# Reading the interface between a minibinder and a ferric uptake regulator

The target is a ferric uptake regulation protein from Planctomycetota, a member of a family of bacterial metal-sensing transcription factors. The site combines its N-terminal stretch, loops bearing histidine, tyrosine and proline, and a nearby acidic patch.

Target sequence: MSDNSLGNVEVSLSPLERFEEYLRTHDMRMTKPRRTVLDHVFSKHEHFDAETLSDQLPSVARATVYRTLKEFVEAGLLREFQLADRKVYEHDYGYPQHDHLYCQECQKLIEFQSDELLALREAVARESNFRVNGHRFIITGVCEDCRMSKRRKRNKLDMI

Starting minibinder, 89 residues: GISARNLNLSELMKGLTKEEAQLQRKLFYLARGQWEVVQLAYKLVVVRVQPGYSREDIRQVFDQLFEAAGKVPPEFKKYLEELYKVVFQ

Predicted structure:
Amino acid sequence: MSDNSLGNVEVSLSPLERFEEYLRTHDMRMTKPRRTVLDHVFSKHEHFDAETLSDQLPSVARATVYRTLKEFVEAGLLREFQLADRKVYEHDYGYPQHDHLYCQECQKLIEFQSDELLALREAVARESNFRVNGHRFIITGVCEDCRMSKRRKRNKLDMI
Amino acid sequence: GISARNLNLSELMKGLTKEEAQLQRKLFYLARGQWEVVQLAYKLVVVRVQPGYSREDIRQVFDQLFEAAGKVPPEFKKYLEELYKVVFQ
Repeated sequence: MSDNSLGNVEVSLSPLERFEEYLRTHDMRMTKPRRTVLDHVFSKHEHFDAETLSDQLPSVARATVYRTLKEFVEAGLLREFQLADRKVYEHDYGYPQHDHLYCQECQKLIEFQSDELLALREAVARESNFRVNGHRFIITGVCEDCRMSKRRKRNKLDMI
Repeated sequence: GISARNLNLSELMKGLTKEEAQLQRKLFYLARGQWEVVQLAYKLVVVRVQPGYSREDIRQVFDQLFEAAGKVPPEFKKYLEELYKVVFQ
């Protein structure tokens, strides 16, 4: 009856295991190009766009990279969203809810977590009798590095 | 389709106290990019919130996390120590 062994603890599937499950249920195969994209994307935890990723993987056709990223989103391994005029992919699989600051100048995303934001979400949902399945919260602006870079450039011009 | 193997981490974390959940979120953030450490952090949440796990089971998962802490930023160990105190006092 009891399976209280630590070896029997259910944990989330790894990205590889989840993608293999996705492919199996869609009558697809783990091809070498798919594995190459998967290994590259999930060996690090970085936000990226498809163009940059394709440039990093010259051995994989551009169309295959784009198609494989769509497959990852369908499998729940990545989330895509539109920021200004570009589509960005982020890692959310296997992590608790988190949110982003978006720098409009360098386009970097800065992750943050806030218990106050989560509490606000729950309070708003409760007032509307709304079942929450998630949220997306993005604060847009200009990061410190970009503000300091502009200050240095201005100071250089003033010295001339 | 629904899969029983895909546990909802956010729902599981609701079973933690507010203090435990705050520390766990810091652990996950600091473990990002190291999937094996992320899975250990996930395992800790499971054994903390689901029935059938002894205090010794929980301690063993902490030991695994302390052994893995060298693979992630040093702040991870600091928060892991804080969480250990909260859980075992």

All structures and outcomes here are computed predictions, and none is a laboratory measurement. Each variant is built from and compared with the parent, the best design up to that point.

## The N-terminal stretch and the acidic patch

The first variant is K43W, in binder helix 3, where lysine hydrogen-bonds to the backbone of target L6 and rests against L6, V9 and V11. It scores below the parent and is set aside. No reliable binding pose emerges, perhaps because a bulky ring cannot follow the path of a slender, flexible lysine.

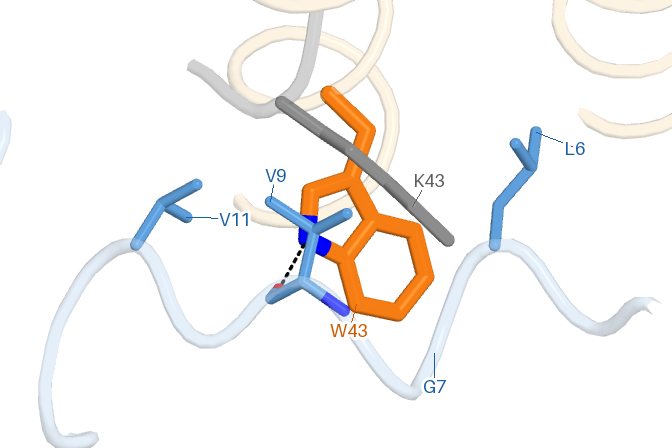
K43W beside target L6, G7, V9 and V11, with the old side chain gray, the new one orange and target residues blue. Dashes in these pictures mark polar contacts in a single prediction; the text goes by what most predictions agree on, which may be fewer bonds.

A21R replaces an alanine in helix 2 that has no lasting contact with the target. Predicted binding is stronger, and this variant becomes the parent. The arginine forms a salt bridge with target D115, while binder R25 trades its own bridge to D115 for a hydrogen bond to the backbone of target Q97. This division of labor probably helps, although binder K43 stops leaning on target L6.

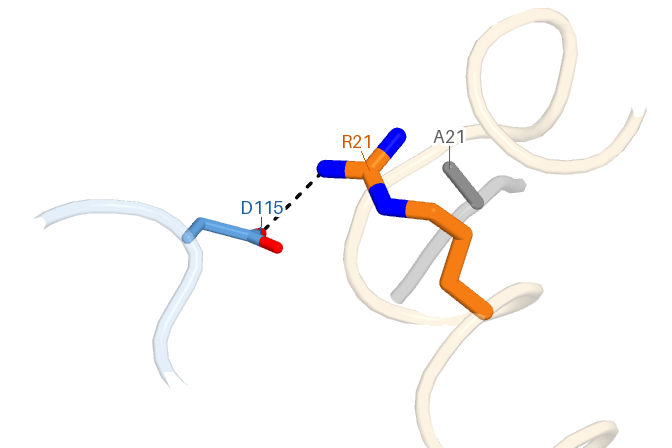
A21R shown with target D115.

Y29R+R59K changes a helix 2 tyrosine that grazes target E111 and a helix 4 arginine with no steady partner. The variant scores level with the parent and is not kept. The new R29 also only brushes E111, K59 stays unengaged, and binder K14 loses a salt bridge to target E122. Placing opposite charges near each other does not ensure that they pair.

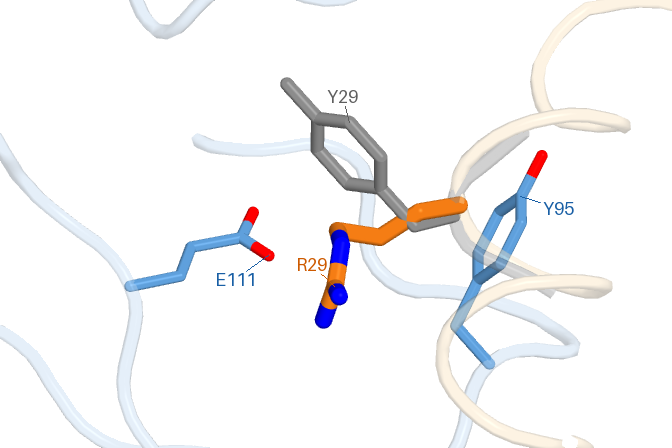
Y29R shown with target Y95 and E111.

G52R puts a long side chain on a binder loop glycine that skims target D3. Predicted affinity is essentially unchanged, so the glycine stays. Binder N6 gains contact with target Y93, but the arginine itself finds no stable partner, which may be why it adds nothing.

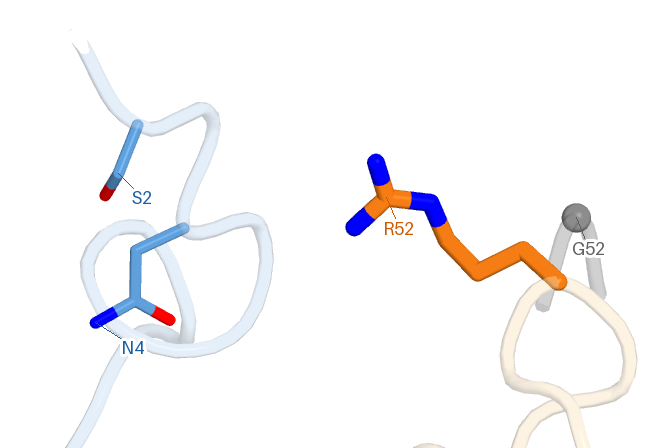
G52R shown with target S2 and N4.

Y29V+K43Y alters the binder tyrosine at the edge of target E111 and the lysine lying against target V9. It underperforms severely in silico and is dropped. The variant cannot be placed on the target with confidence. The two edits are not separated here, but the result fits the suggestion from K43W that position 43 tolerates aromatic rings poorly.

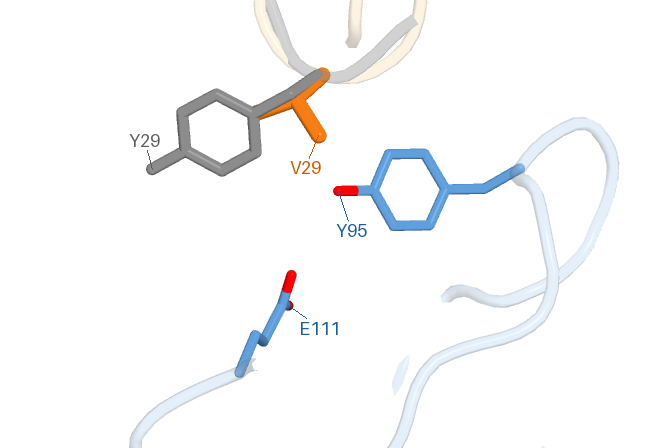
Y29V laid onto the parent's pose, with target Y95 and E111.

## The histidine, tyrosine and proline loops

R32Y edits the binder loop after helix 2, where arginine lies against target H45 and Y95 and forms a salt bridge with E111. The edit is computed to be favorable and joins the parent. Tyrosine gives up the bridge but keeps H45 and Y95 and also reaches target K44 and H91. Its flat ring likely suits this ring-rich surface. Elsewhere, binder Y29, Y42 and K43 settle against target H45, S12 and L6 respectively, while binder R5 leaves target L13.

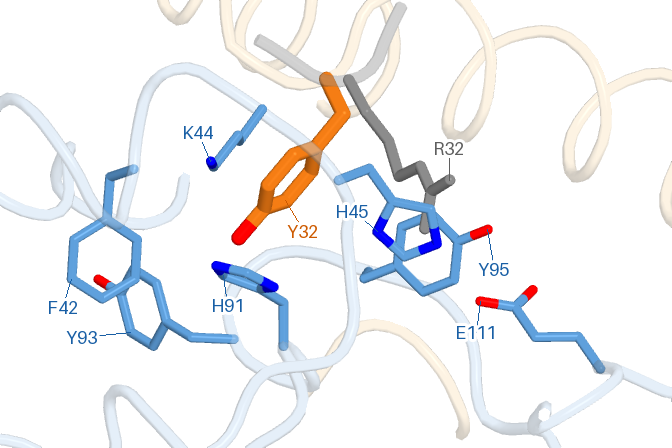
R32Y among target F42, K44, H45, H91, Y93, Y95 and E111.

R25E reverses the charge of a helix 2 arginine that contacts target P96 and Q113 and hydrogen-bonds to the Q97 backbone. Predicted binding is far weaker, and the parent stands. There is no trustworthy pose to inspect. Glutamate cannot donate that hydrogen bond, and it may also be repelled by nearby target D115.

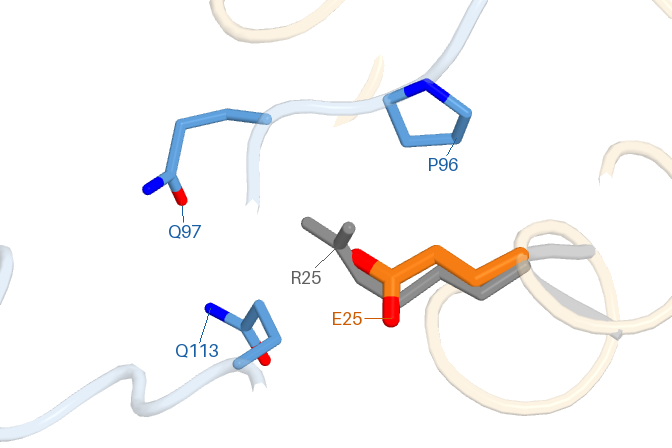
R25E laid onto the parent's pose, with target P96, Q97 and Q113.

## The N-terminal backbone and its neighboring loop

Q60K adds a positive charge in helix 4, where glutamine rests on target L6. The edit is computed to be neutral and is not carried forward. Lysine touches the same leucine, suggesting that the nonpolar stem of either side chain is enough.

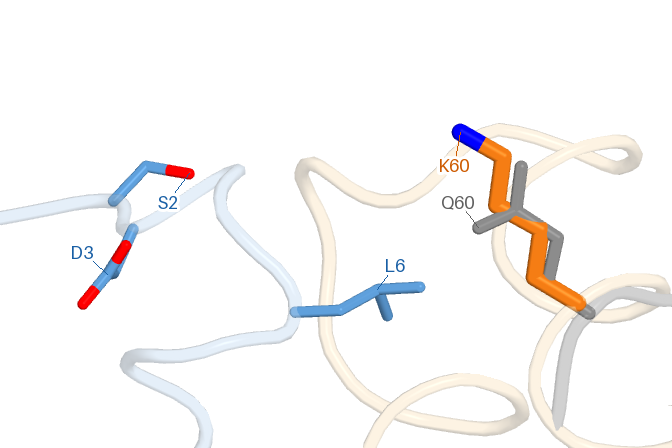
Q60K shown with target S2, D3 and L6.

Y42Q+D57Q replaces a helix 3 tyrosine lying over target V11 and S12 and a helix 4 aspartate touching target L6. Predicted affinity increases greatly, and both edits enter the parent. Binder Q42 keeps the V11 contact and hydrogen-bonds to the backbones of target S12 and G94, as well as the S12 side chain. Binder Q57 stays on L6 and bonds to the backbone of target N4.

Glutamine's amide both donates and accepts hydrogen bonds, which plausibly suits exposed backbone, though neither edit can be credited alone. The gain comes despite lost packing between binder Y29 and target Y95, and between binder K43 and target L6.

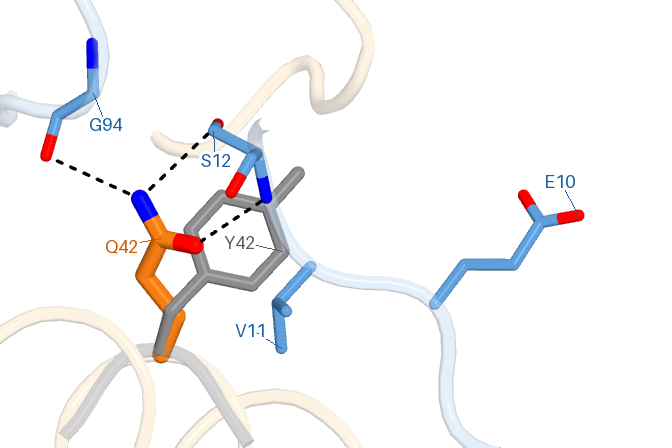
Y42Q shown with target E10, V11, S12 and G94.

M13W enlarges a helix 1 methionine that sits against target P96. The variant performs much like the parent in silico, so methionine is retained. Tryptophan meets the same proline, and binder S10 loses its hydrogen bond to the backbone of target Q97. The extra bulk appears to bring no net benefit.

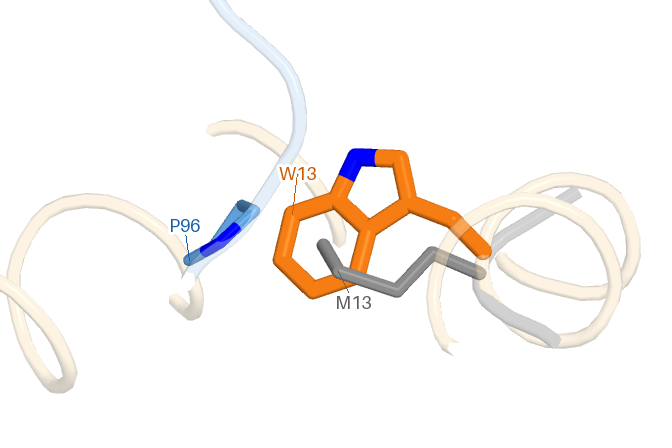
M13W shown with target P96.

Q39Y swaps out a helix 3 glutamine that touches target V11 and hydrogen-bonds to the S12 backbone. It scores far below the parent and is discarded. The prediction yields no dependable pose. Tyrosine is probably too large and rigid to reproduce the amide's bond to the backbone.

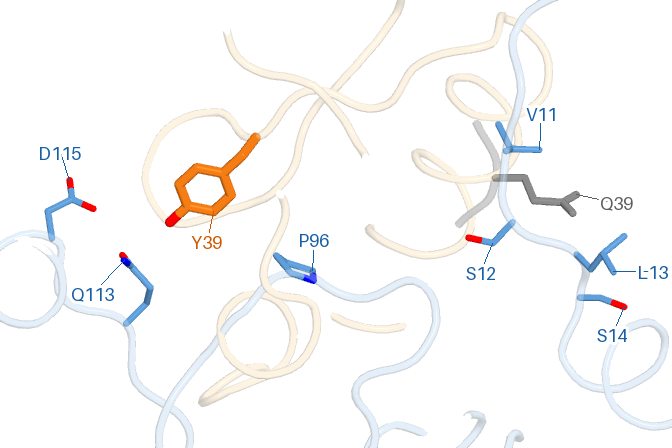
Q39Y laid onto the parent's pose, with target residues including V11, S12, L13 and S14.

## Around target P96 and D115

I2V+R21M changes a binder loop isoleucine with no regular target contact and the arginine paired with target D115. Predicted affinity decreases, and neither edit is kept. Valine remains unengaged, methionine only grazes D115, and binder K43 loses its hydrogen bond to the backbone of target L6. The missing salt bridge is the likeliest cause, in line with A21R, although an effect of I2V cannot be excluded.

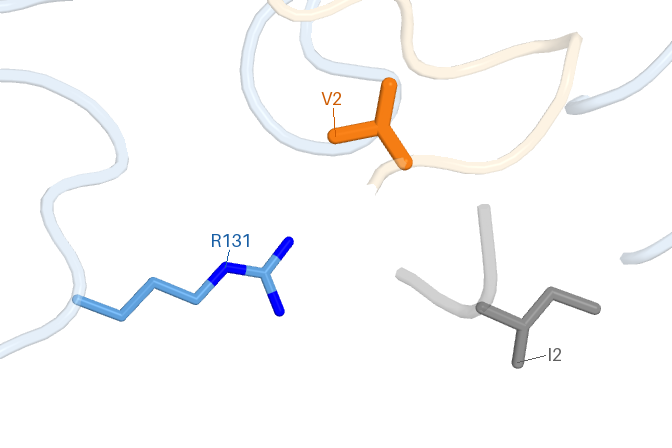
I2V with target R131, the parent laid onto the variant's pose.

R25W returns to the binder arginine that lies on target P96 and Q113 and bonds to the Q97 backbone. This edit is computed to be unfavorable, so arginine remains. Tryptophan keeps the packing and extends it to target Y95 and H98, but the hydrogen bond is gone. Together with R25E, this suggests that the position needs arginine's positive, hydrogen-donating tip more than added surface.

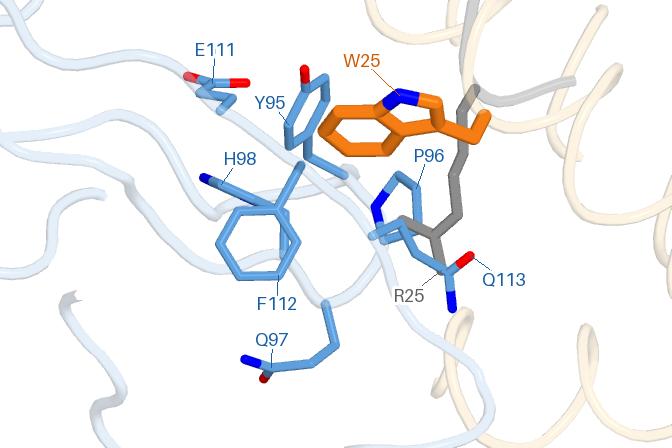
R25W among target residues including Y95, P96, Q97, H98 and Q113.

## Aromatic contacts along the N-terminal stretch

Y53A trims a binder loop tyrosine that rests against target N4 and V9. The variant underperforms in silico and is left behind. Alanine makes no steady contact, and target L6 loses both its hydrogen bond from binder K43 and its contact with binder Q60, although binder L9 picks up target G94. The ring may help hold the target's N-terminal stretch in place for its neighbors.

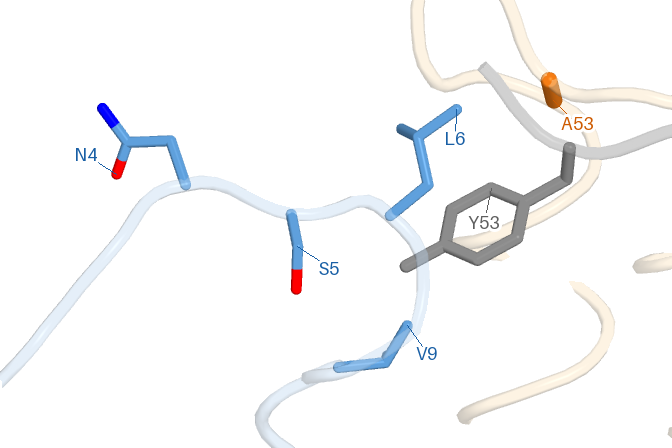
Y53A shown with target N4, S5, L6 and V9.

W35Y substitutes a smaller aromatic for the helix 3 tryptophan, which hydrogen-bonds to the backbone of target L13 and nestles among S14, P15, Y93 and G94. Predicted binding is weaker, and tryptophan stays. Tyrosine touches most of the same residues but loses the backbone bond and G94. Binder Q42 also loses its bond to the target S12 side chain, while binder R25 gains one to target Q113. The indole seems to combine breadth with a well-placed donor in a way that tyrosine cannot.

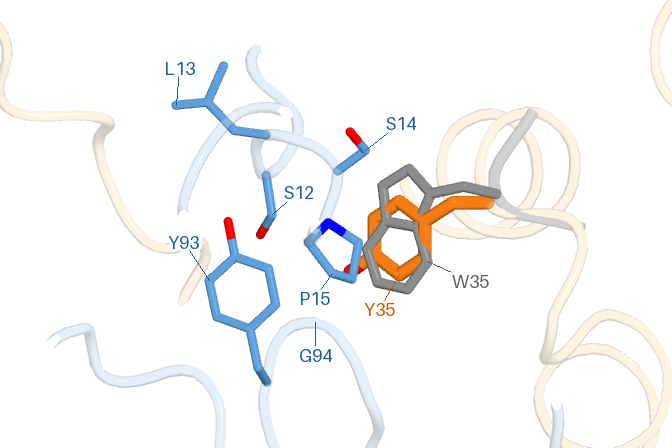
W35Y among target S12, L13, S14, P15, Y93 and G94.

## The whole interface

The best design carries A21R+R32Y+Y42Q+D57Q. It scores far above the starting design, and its interface is predicted with confidence.

Final sequence: GISARNLNLSELMKGLTKEERQLQRKLFYLAYGQWEVVQLAQKLVVVRVQPGYSREQIRQVFDQLFEAAGKVPPEFKKYLEELYKVVFQ

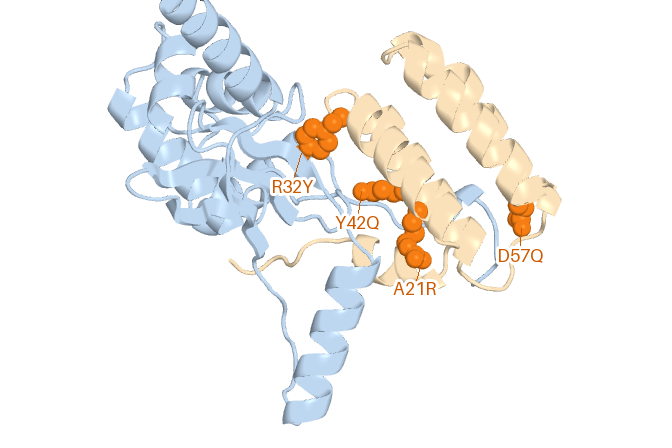
The final complex, with the target pale blue, the binder pale orange and side chains that differ from the start as orange spheres.

The predictions favor a binder that hydrogen-bonds to this target's exposed backbone. Along the N-terminal stretch, that means glutamine at binder position 39, the glutamines tested together at 42 and 57, lysine at 43 and tryptophan at 35. They also favor tyrosine at 32 against target H45, H91 and Y95, and at 53 against target N4 and V9. Arginine suits binder position 21, opposite target D115, and position 25, opposite target P96 and the Q97 backbone.

Extra bulk at binder position 13 and positive charge at 52 or 60 bring no predicted gain. The predictions advise against aromatic rings at 25, 39 or 43, negative charge at 25, losing the charge at 21, and shrinking the side chains at 35 or 53.